# Designing a minibinder against a PD(D/E)XK endonuclease domain-containing protein

Our target was a PD(D/E)XK endonuclease domain-containing protein.

Target sequence: MRLIGIPASAVQRAKAKADEMGLLNDSITSGHGNVAGFVGEEVARFVMGGAEKNTFDYDLILDDGSRVDVKTKRTKAKPQPHYDCSVAAYNTRQNCDVYAFVRVHNDLKIAWFLGVYPKDAYYRDARFLRRGEVDQANNFTVKADCYNLSIDKLYTFSA

Starting binder: MIKDFLLREVTVKLDDDIKVEIEFYYRVTSNYTTPYAVARIYYDGDDDAEEIILWDDDDDKDLEDLAREALSFIFDTDEDYDISLER

All the structures and binding effects that follow were computed, not measured.

## The binder's N-terminus and strands

We began with the binder mutation M1H, and predicted binding stayed about the same. At the tip of the N-terminal loop, methionine had only grazed target D63, whereas histidine made a hydrogen bond to it through its own backbone. That bond apparently added little, and the starting sequence remained the working design.

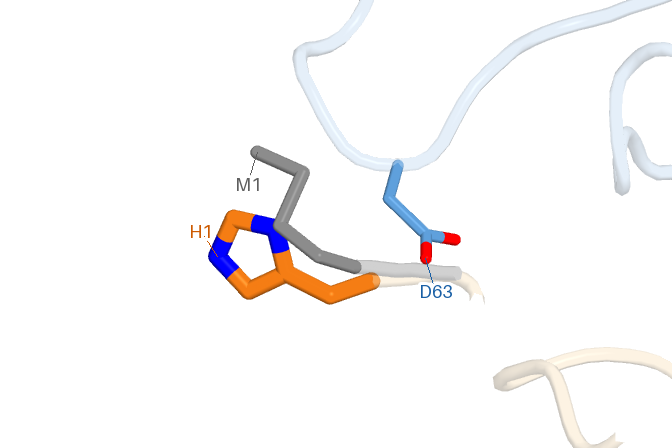
M1H beside target D63, with the old side chain in gray, the new one in orange and the target in blue. Each close-up shows one of several predicted models, with close polar atoms joined by dashes; the discussion ignores those that don't recur across predictions.

Next came W55Y, in the binder's fourth strand, with no real change in predicted binding. Tryptophan had rested against target I4, P7, E42, V43 and F46. The smaller tyrosine kept I4, P7 and F46, while binder I53 lost its packing on target I4. One aromatic ring seemed sufficient for this largely nonpolar patch, but with nothing gained, W55 stayed.

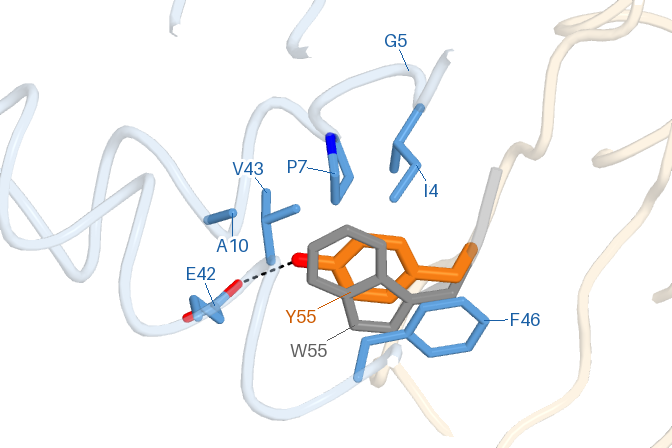
W55Y among target I4, P7, E42, V43 and F46.

In the second strand, R27H weakened predicted binding. Arginine had hydrogen-bonded to the backbone of target F46 and V47, despite lying near the like charge of target R2. The histidine variant could not be placed reliably on the target, so we can only infer that its shorter side chain failed to replace those bonds.

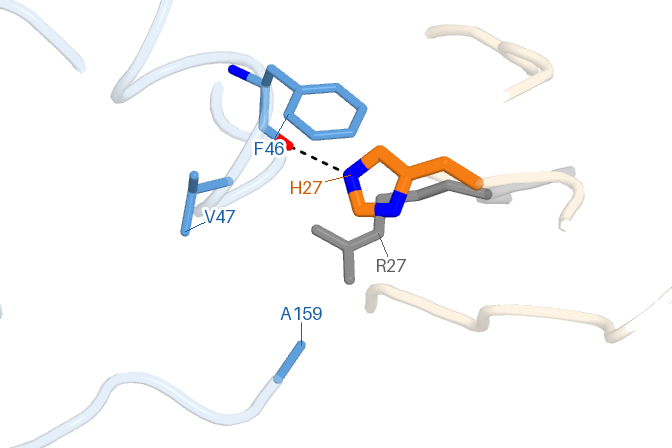
R27H with target F46, V47 and A159.

Back in the fourth strand, I52F made predicted binding stronger. Isoleucine and phenylalanine both lay against target L3 and G5, so the contacts alone did not explain the gain. Perhaps the broad ring better covered the surface beside a glycine, which has no side chain. F52 entered the working design.

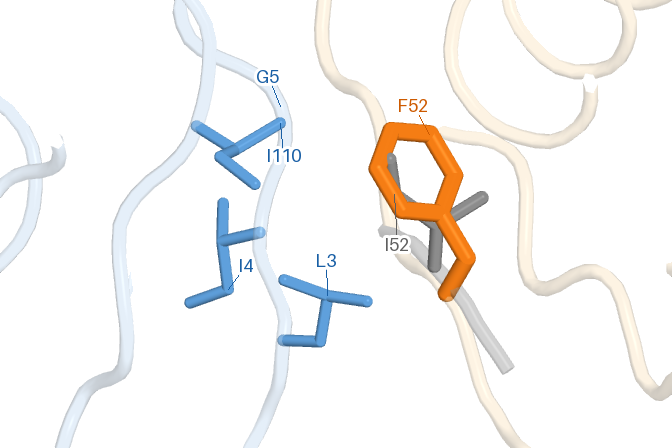
I52F with target L3, I4, G5 and I110.

Further along that strand, W55L gave weaker predicted binding. Leucine held on to target I4, P7 and F46 but gave up tryptophan's contacts with A10, E42 and V43. Among other adjustments, binder L54 left target G5. Recall that tyrosine had kept the same partners at no cost. The comparison suggested that a flat aromatic face suited this patch better than a branched aliphatic one.

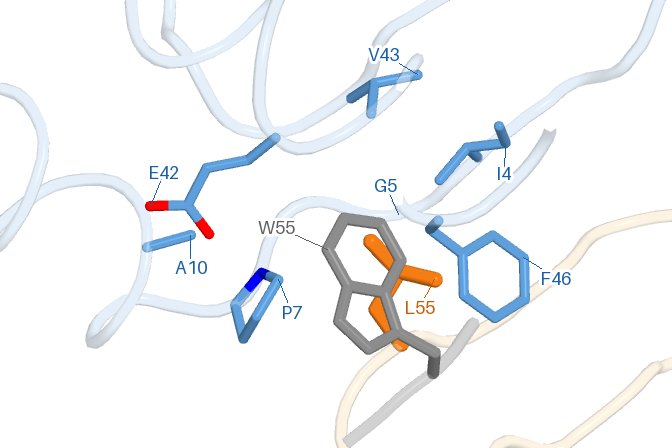
W55L among target I4, P7, A10, E42, V43 and F46.

## The binder's helix and the backbone contacts

With I74Y, in the binder's helix, predicted binding grew stronger. Isoleucine had made no lasting contact, but the longer tyrosine reached target L3. Binder F52 also picked up target I110, and binder L54 picked up target P7, although the binder's N31 and Y32 lost some contacts. Wider nonpolar packing plausibly outweighed those losses, and Y74 was carried forward.

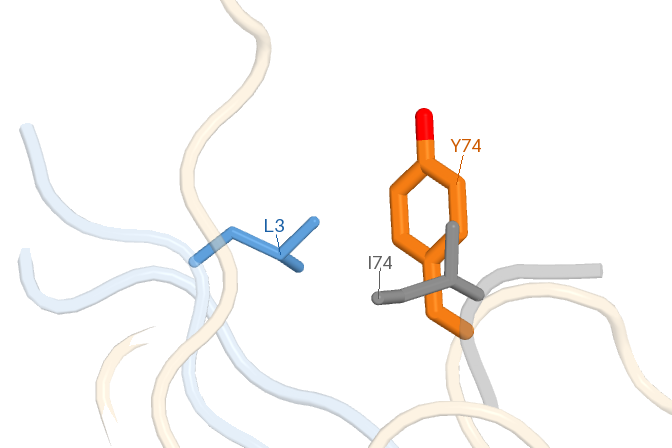
I74Y beside target L3.

The next step, I53D in the fourth strand, left predicted binding far weaker. Isoleucine had paired its backbone with those of target L3 and G5 while its side chain met target I4 and F46. Aspartate preserved the pairing and the I4 contact, and even formed a salt bridge with target R2, but it lost F46. Why was a salt bridge not enough? A charged group in nonpolar surroundings must shed water, and that cost probably exceeded the return.

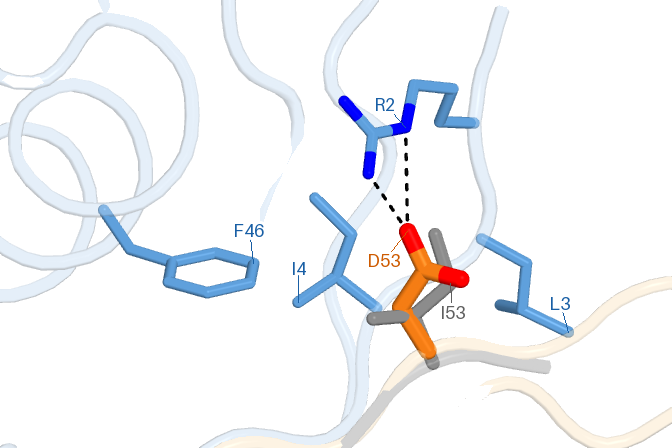
I53D with target R2, L3, I4 and F46.

R27Y, in the second strand, made predicted binding much weaker. As with histidine, no trustworthy arrangement of the complex emerged, leaving no new contacts to interpret. A rigid ring presumably could not reproduce arginine's hydrogen bonds to the backbone of target F46 and V47.

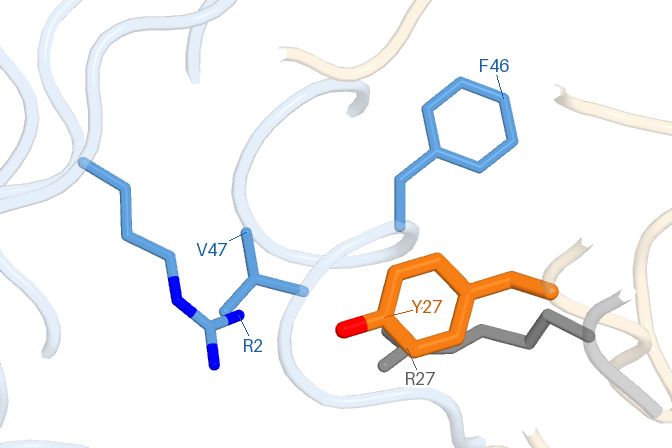
R27Y with target R2, F46 and V47.

## Around target F46 and G5

Y32F, in the loop between the binder's second and third strands, strengthened predicted binding. Tyrosine had touched target R45 and G49 and hydrogen-bonded to the R45 backbone. Phenylalanine lost the bond, kept both packing contacts and added target F46, while binder N31 settled against target G50. Removing the hydroxyl may have freed the ring to sit more snugly. F32 joined F52 and Y74 in the working design.

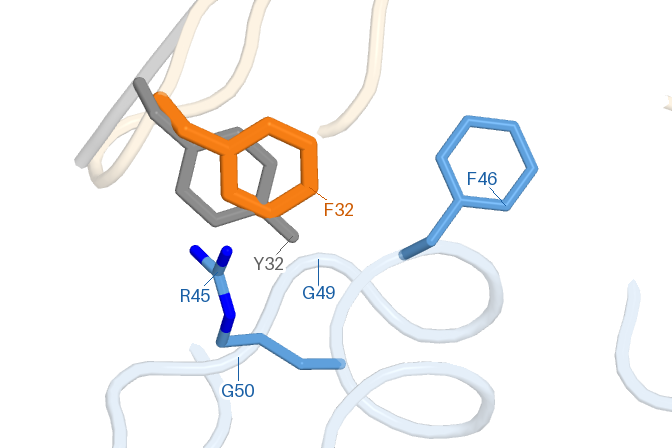
Y32F with target R45, F46, G49 and G50.

After A70H, in the helix, predicted binding was far weaker. Alanine had made no steady contact with the target. Histidine pressed against target G5, and the binder shifted position. Although some new contacts appeared elsewhere, the likely reading was that the bulkier side chain had pushed the binder out of a better fit.

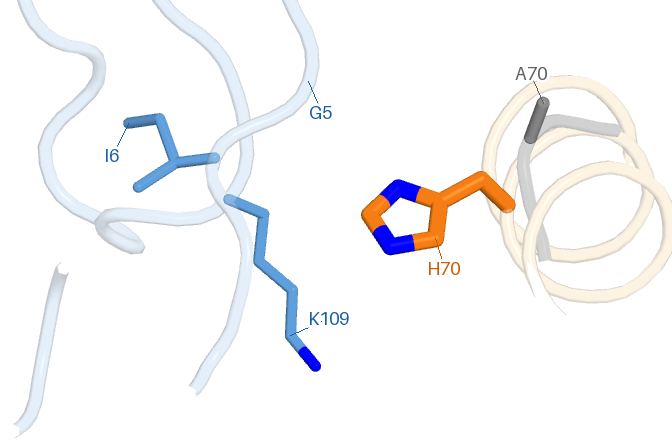
A70H with target G5, I6 and K109.

V10A, over in the first strand, left predicted binding essentially unchanged. Neither valine nor alanine engaged the target consistently, which fitted the neutral result. The working design kept V10.

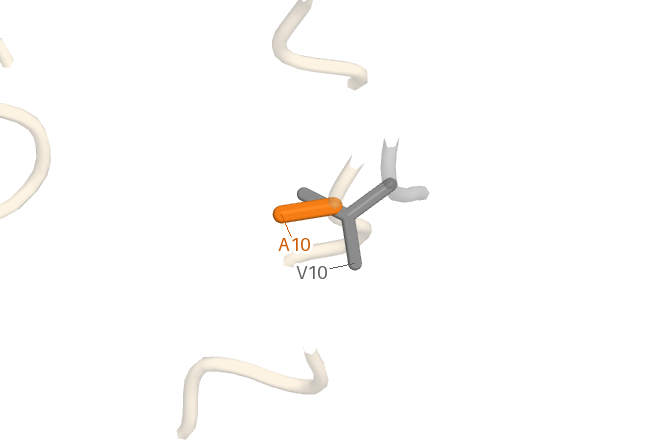
V10A, with no target residue near enough to be drawn.

Then came Y36F in the third strand, and predicted binding weakened sharply. Tyrosine had leaned on target F46, while the variant yielded no dependable model of the complex. The hydroxyl appeared to matter, though that packing contact did not tell us why. Notice that the same substitution had helped at binder position 32: its effect depended on the site.

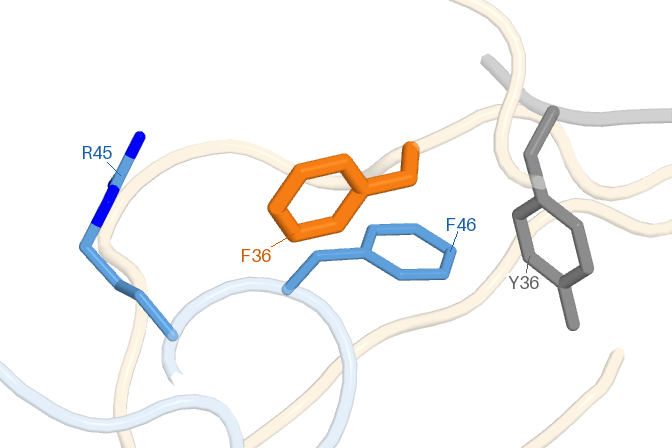
Y36F laid onto the earlier design's pose, with target R45 and F46.

## Around target V47 to A51

Near the binder's N-terminus, I2S produced weaker predicted binding. Isoleucine had nestled against target M48, G49 and A159. Serine retained only A159, adding a hydrogen bond to its backbone, and binder R27 lost its packing on target F46 and came near the positive charge of target R2. A small polar group seemed a poor exchange for nonpolar bulk.

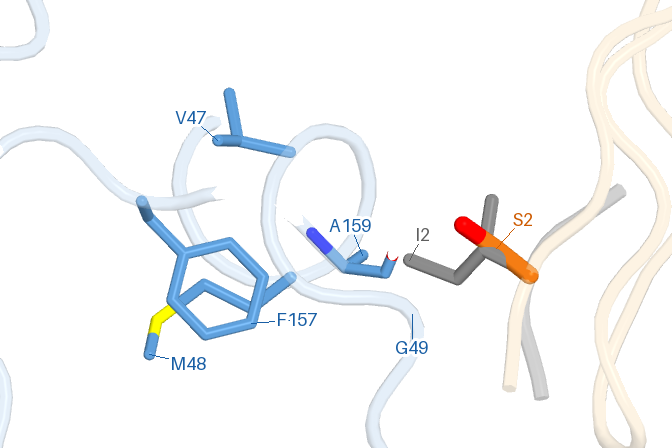
I2S with target V47, M48, G49, F157 and A159.

With R27L, in the second strand, predicted binding was weaker. Leucine still touched target F46, but its side chain could not hydrogen-bond to the backbone there or at V47. Binder I2 also slipped off target M48 and G49. Together with the histidine and tyrosine results, this pointed to a need for arginine's combination of reach and hydrogen-bond donors.

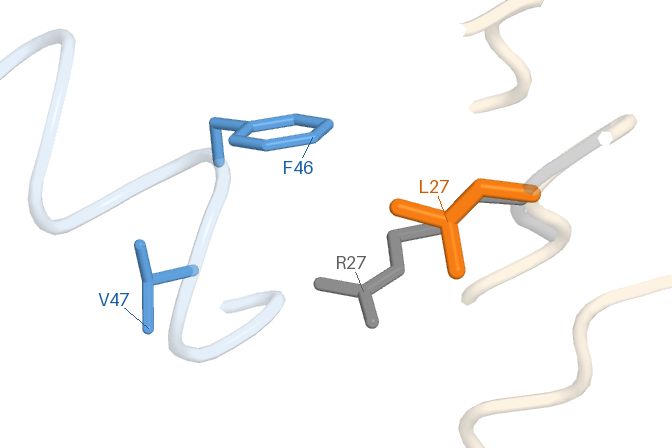
R27L beside target F46 and V47.

In the adjoining loop, T29I weakened predicted binding. Both side chains touched target G49, and the difference appeared nearby: binder N31 lost its hydrogen bond to the G49 backbone and its packing on target G50 and A51. The smaller, polar threonine may have supported the loop shape that held N31 in place.

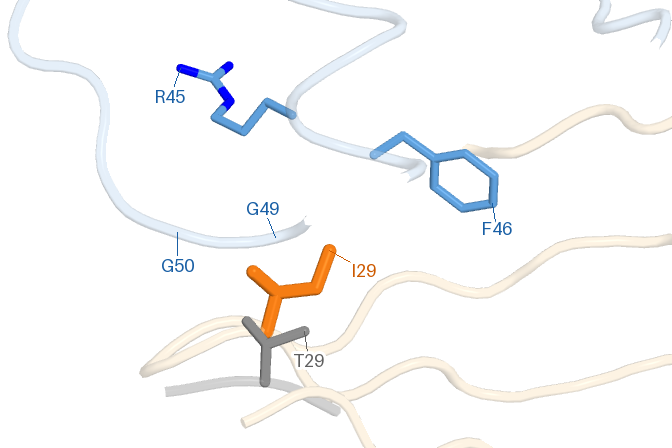
T29I with target R45, F46, G49 and G50.

## Around target L3, K109 and I110

F52L, in the fourth strand, led to weaker predicted binding. By this step, phenylalanine spanned target L3, I4, G5 and I110, whereas leucine reached only L3. Both isoleucine and leucine had now fallen short of the ring, suggesting that its breadth mattered beyond simple hydrophobicity.

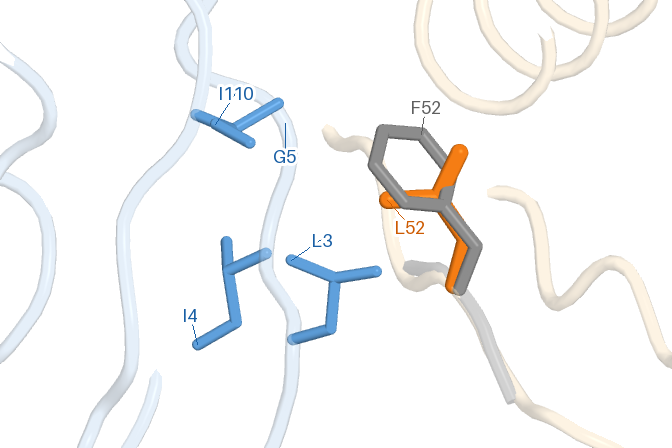
F52L with target L3, I4, G5 and I110.

In the helix, F73I made predicted binding far weaker. Phenylalanine had lain against target K109, a residue whose long hydrocarbon stem can support a ring. Isoleucine found no stable partner, and the binder moved. Binder F52 lost target I4, binder Y74 lost target L3, and binder D57 lost its hydrogen bond to target S9. The ring probably helped seat the binder as a whole.

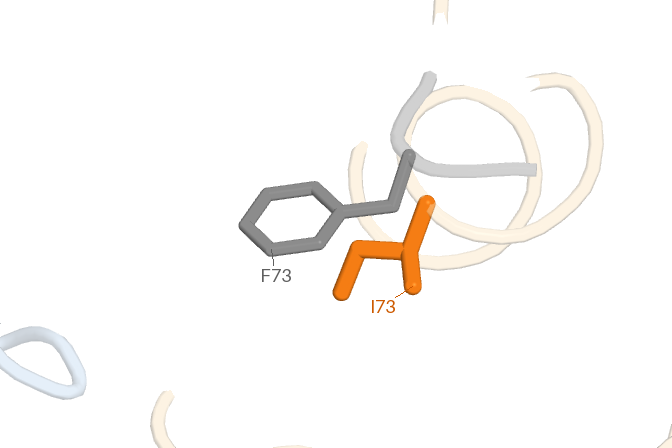
F73I with the old binder laid onto the new pose and no target residue near enough to be drawn.

## The interface as a whole

The best design carried I52F, I74Y and Y32F. Its predicted binding was far stronger than that of the starting binder, and its interface was modelled with confidence.

Final binder: MIKDFLLREVTVKLDDDIKVEIEFYYRVTSNFTTPYAVARIYYDGDDDAEEFILWDDDDDKDLEDLAREALSFYFDTDEDYDISLER

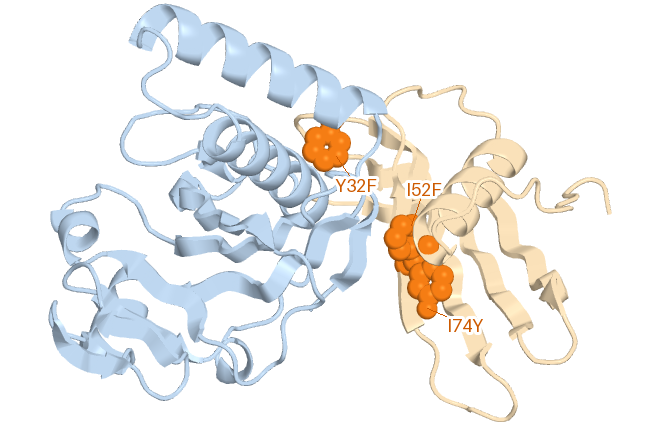
The final complex, with the target in pale blue, the binder in pale orange and the side chains from Y32F, I52F and I74Y as orange spheres.

So what did this target want? Along the binder's fourth strand, the predictions favored backbone pairing with target L3 and G5, supported by a broad ring at 52, nonpolar isoleucine at 53, and tryptophan or tyrosine at 55. In the binder's helix, they favored aromatics at 73 and 74, facing target K109 and L3, and a small residue at 70.

Around target F46 to G49, they favored a binder with nonpolar bulk at 2, arginine at 27 to reach the target's backbone, threonine at 29, phenylalanine at 32 and tyrosine at 36. Polar links from binder S30 to target D63, and from binder D57 to target S9 and R13, were present but untested.

The predictions argued against a negative charge at binder position 53, bulk at 70, aliphatic replacements for the rings at 52, 55 and 73, and loss of the arginine at 27 or the hydroxyl at 36. Where a mutation traded nonpolar packing for a new hydrogen bond or salt bridge, as at 2 and 53, they favored the packing.